Mutating a nanobody against a Pseudomonas purine NTP pyrophosphatase

The target was the non-canonical purine NTP pyrophosphatase from the Pseudomonas syringae group.

Target sequence: MMLGFVTSNARKFSDAAQTFEHEGVPIKQVSLDVPEIQASSADEICRAKARFAAKHFSGTFFIEDSSFHIPVLNGFPGVYARYVLETLGVEGMLALLKGVTSRTCFFRSCIIYHDASGEQHEFNFVREGLYVTTCAEQATAGWSDLWRIIGIADKRNHYSRLDAVTQKQLDQEWREDNTFTRLIAHIKDSRHA

Starting nanobody, numbered sequentially along the chain: QVQLQESGGGSVQAGGSLRLSCVASGSVSRIKDMDWYRQAPGKQRELVAGISSSGTTLYGDFVKGRFTISRDNAKNTVYLQMDSLKPEDTAVYYCAAYVQTTRDESKQYWGHGTQVTVSS

Everything said here about structures and binding comes from computational predictions, not from measurements.

Round 1 combined S53G in CDR2 with Y98W and Q108R in CDR3, and gave a far better predicted binder than the starting nanobody. The binder's Tyr98 had rested against target Arg47 and Gln120, hydrogen bonding to the latter. The larger tryptophan gave up that bond but also reached target Ile112, His121 and Glu122. Arg108 traded the glutamine's hydrogen bonds to the backbone of target Gln120 for one to the backbone of Gly118, while lying against Gln120. Binder position 53 made no steady contact in either form. The broader ring may have helped, but this round could not separate the mutations. All three were carried forward as the parent.

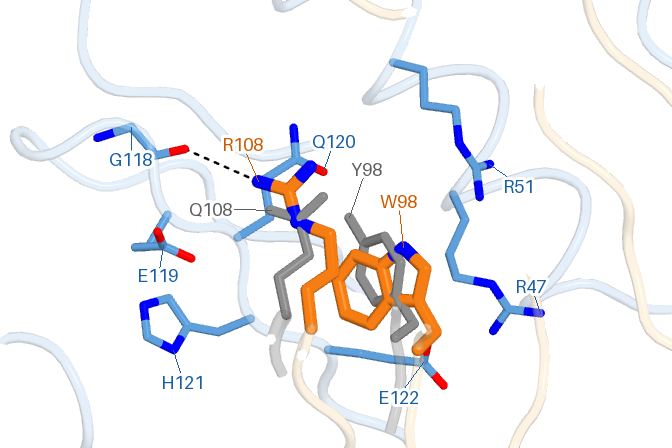
Y98W and Q108R near target Arg47 and Gly118 to Glu122, with old side chains in gray, new ones in orange and target residues in blue. Here and below, any dashes link polar atoms that lie close in one sampled model; the discussion ignores those that don't recur across predictions.

Round 2 tried K32N in CDR1, and predicted binding was greatly reduced. The binder's Lys32 had formed salt bridges with target Asp43 and Glu122, despite sitting near the positive Arg47. The shorter, neutral asparagine still touched Arg47 but made neither bridge, and the bridge from binder Asp61 to target Lys55 also disappeared. Pairing with the acids apparently outweighed any repulsion from the arginine.

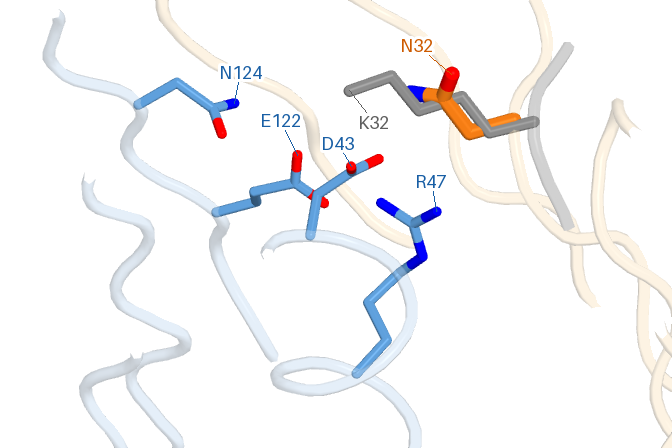
K32N beside target Asp43, Arg47 and Glu122.

In round 3, the CDR2 mutation S54N came out behind the parent in the prediction. The serine's hydrogen bond to target Glu44 was replaced by one from asparagine to target Ser40. That exchange alone did not clearly explain the decline, and the parent kept its serine.

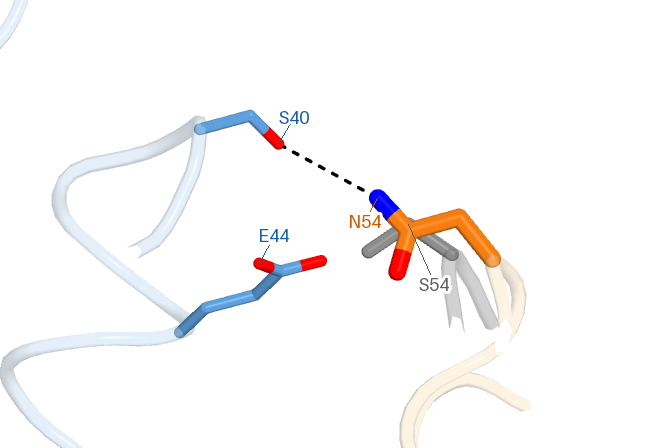
S54N with target Ser40 and Glu44.

Round 4 introduced D35S, T56I and D104G, one in each CDR, and the set was computed to be strongly unfavorable. Binder Asp35 had formed a salt bridge with target Arg51, and binder Asp104 another with target Arg182. Both were lost, although Gly104 preserved the main-chain hydrogen bond with target Asn124. Ile56 settled against target Ala39, whereas the threonine had only grazed the surface. The missing charge pairs were a plausible cause, but no single mutation could be blamed.

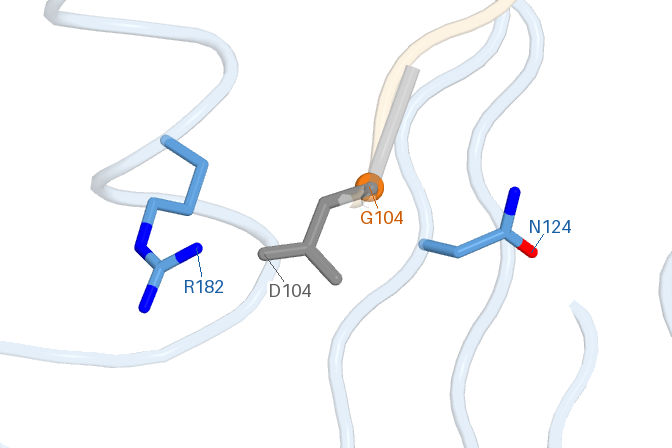
D104G next to target Asn124 and Arg182.

Round 5 tested D33T in CDR1, which made a much poorer predicted binder. The aspartate had bridged target Arg47 and Arg51, while the uncharged threonine only brushed Arg47. The neighboring salt bridge from binder Asp35 to target Arg51 went too, suggesting that Asp33 helped hold this part of the nanobody against the target's helix.

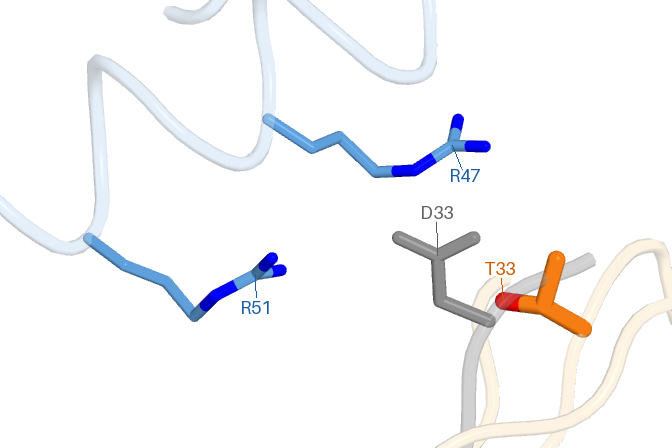
D33T facing target Arg47 and Arg51.

For S106N in CDR3, the mutation of round 6, the predicted effect was strongly negative. Asparagine kept the serine's packing and main-chain hydrogen bond with target Glu122, and even added a hydrogen bond to that residue. However, binder Lys32 lost its salt bridges to target Asp43 and Glu122. The larger side chain may have displaced the lysine, so a new bond has to be judged together with its effect on the neighbors.

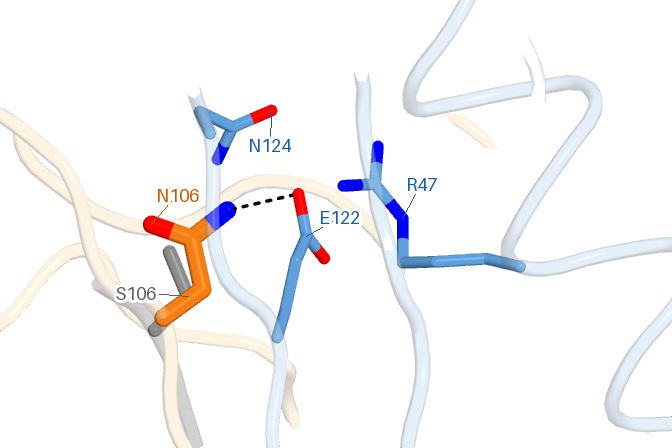
S106N alongside target Arg47, Glu122 and Asn124.

Round 7 made S52E in CDR2, and the variant fell far behind in the prediction. The serine had sat against target Glu44. The variant could not be placed reliably on the target, so its contacts were unknown, but repulsion between the two glutamates was a reasonable inference.

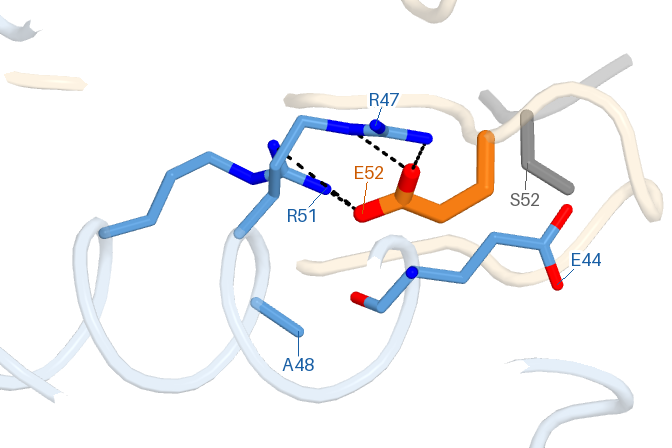
S52E in the vicinity of target Glu44, Arg47 and Arg51.

In round 8, E105L in CDR3 reduced predicted binding. Both glutamate and leucine lay against target Phe123, and the contacts offered no explanation for the difference. Simply putting a hydrophobic side chain beside that aromatic ring was not enough.

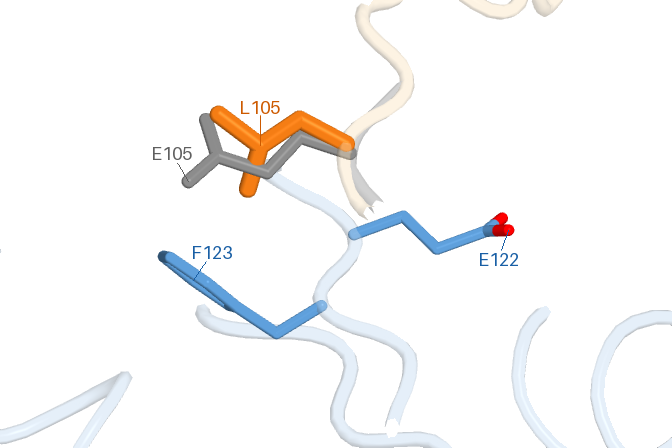
E105L by target Glu122 and Phe123.

Round 9 applied W98Y, restoring the original CDR3 residue, and was computed to be unfavorable. Tyrosine regained its hydrogen bond to target Gln120, and binder Arg108 gained a main-chain bond to the same residue, but packing against target Ile112, His121 and Glu122 was lost. Because this reversal isolated position 98, it supported a share of the credit for tryptophan in round 1. Broad surface coverage seemed to be worth more here than the hydrogen bonds, and Trp98 stayed.

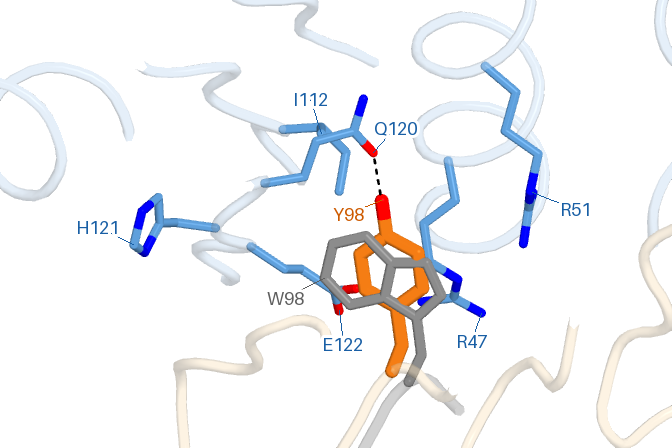
W98Y among target Arg47, Ile112, Gln120, His121 and Glu122.

Round 10 tried E105Y in CDR3, and predicted binding improved. Tyrosine retained the contact with target Phe123 and added both packing and a hydrogen bond with target His121. An aromatic ring with a polar tip probably suited this pair of strand residues, since neither glutamate nor leucine had engaged the histidine. This variant became the parent.

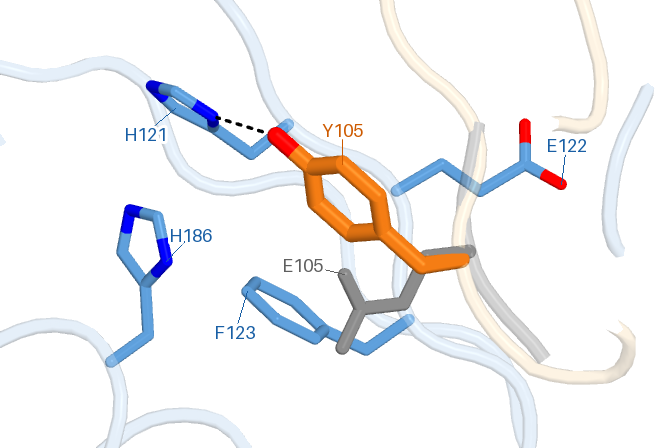
E105Y near target His121, Phe123 and His186.

Round 11 brought together K32F and D33K in CDR1 and L58Y in CDR2, giving a far poorer predicted binder. No dependable model of the complex emerged. In the parent, Lys32 and Asp33 made salt bridges, and Leu58 rested on target Ala48 and Arg51. Removing those bridges while pointing a lysine toward target Arg47 and Arg51 probably spoiled the charge match, though the individual effects were not separable.

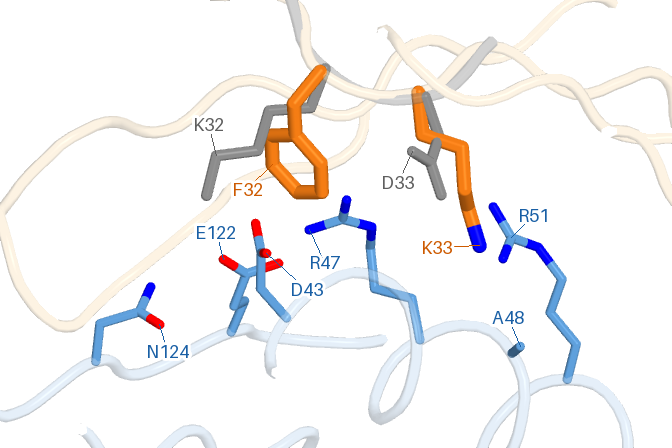
K32F and D33K laid onto the parent's pose, with target Asp43, Arg47, Arg51 and Glu122.

In round 12, K32W in CDR1 had a large negative predicted effect. Tryptophan kept the contact with target Arg47 but lost the salt bridges to Asp43 and Glu122. New hydrogen bonds from binder Arg108 to target Gln120 did not compensate. With a small polar residue and a large aromatic one both faring badly, the lysine's charge looked like the important property.

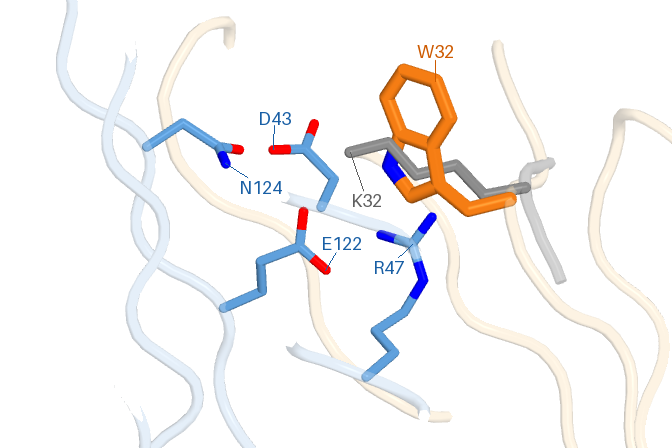
K32W amid target Asp43, Arg47 and Glu122.

Round 13 tested S54K in CDR2 and left predicted binding essentially unchanged. In this parent the serine only skimmed target Ser40 and Glu44, whereas lysine hydrogen bonded to Ser40. Asparagine had found the same partner and come out behind, so that bond was a poor guide to the outcome. The mutation was not kept.

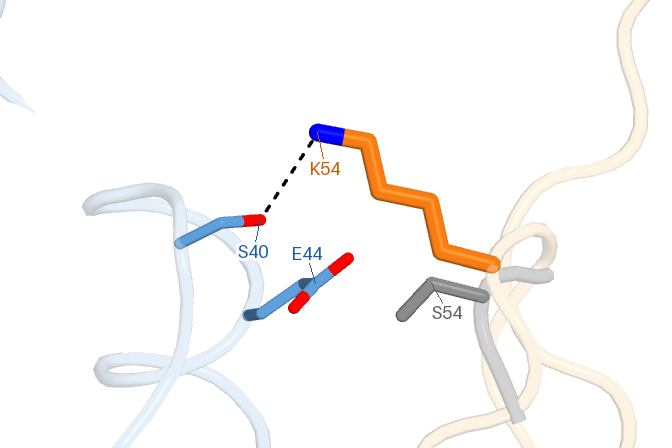
S54K beside target Ser40 and Glu44.

With S52L in CDR2, the variant of round 14 came out ahead in the prediction. Leucine lay against target Glu44, as serine had. Nearby, binder Asp33 gained packing against target Arg51, and the backbone of binder Ser54 formed a hydrogen bond to target Glu44. Leucine may have seated the loops more snugly, adding bulk without the negative charge that glutamate had brought. It was carried into the parent.

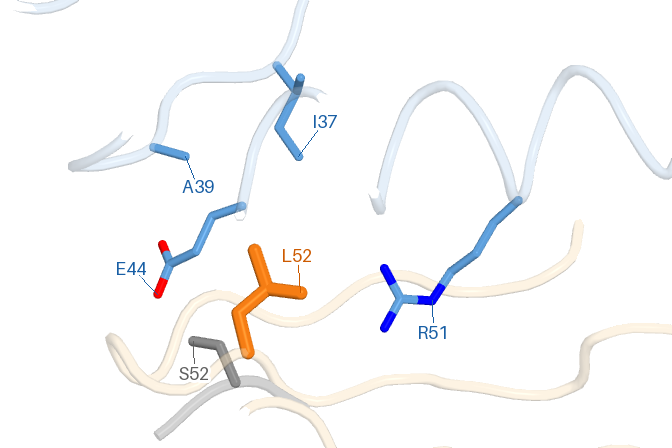
S52L with target Ile37, Ala39, Glu44 and Arg51.

Round 15 combined D35E, L52V and Y105E across the three CDRs, and predicted binding was sharply reduced. Binder Glu35 still bridged target Arg51, and Val52 still touched target Glu44, but Glu105 lost the tyrosine's contacts with target His121. Binder Asp33, Leu58 and Arg108 also lost contacts. Round 10 suggested that removing the tyrosine accounted for some of the decline, while the roles of the other two mutations remained open. The parent was retained.

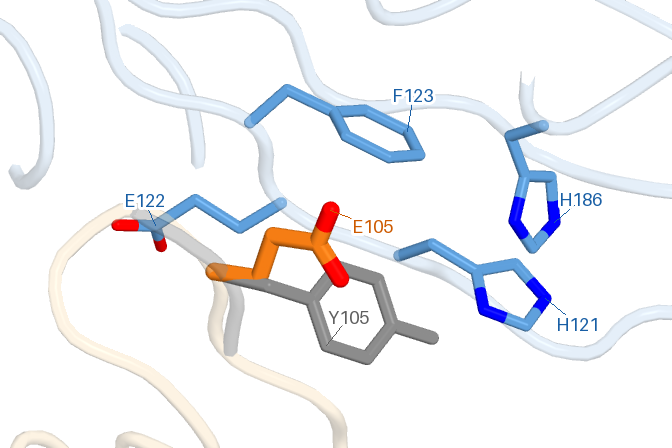
Y105E next to target His121, Phe123 and His186.

The best design overall came from round 14 and carried S52L, S53G, Y98W, E105Y and Q108R. It was a far better predicted binder than the starting nanobody, with a confidently modelled interface.

Final sequence: QVQLQESGGGSVQAGGSLRLSCVASGSVSRIKDMDWYRQAPGKQRELVAGILGSGTTLYGDFVKGRFTISRDNAKNTVYLQMDSLKPEDTAVYYCAAWVQTTRDYSKRYWGHGTQVTVSS

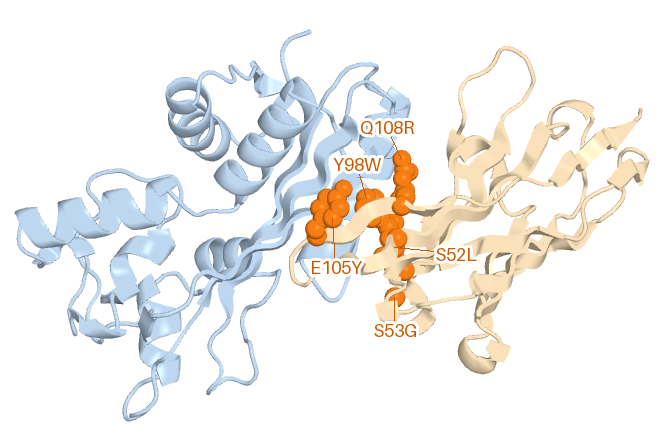
The whole final complex, with the target in pale blue, the binder in pale orange and side chains that differ from the start as orange spheres.

Against this target, the predictions favored a binder that matched the charges on the surface. That meant a positive Lys32 for target Asp43 and Glu122, and a negative Asp33 for target Arg47 and Arg51. Binder Asp35, Asp61 and Asp104 paired with target Arg51, Lys55 and Arg182, respectively, though none was tested alone. Along the target's strand, CDR3 made main-chain hydrogen bonds through positions 104 and 106, and did best with a broad tryptophan at 98, a tyrosine at 105 spanning target His121 and Phe123, and a small serine at 106. In CDR2, an uncharged leucine was preferred at 52 beside target Glu44, and neither substitute at 54 improved on serine. Binder Gly53 and Arg108 both made hydrogen bonds in the final model, but their separate value was unknown.

The predictions argued against removing the charges at binder positions 32 and 33, placing an acid at 52, using asparagine at 54 or 106, and giving up the aromatic reach at 98 or 105. They favored added packing that left the existing salt bridges intact.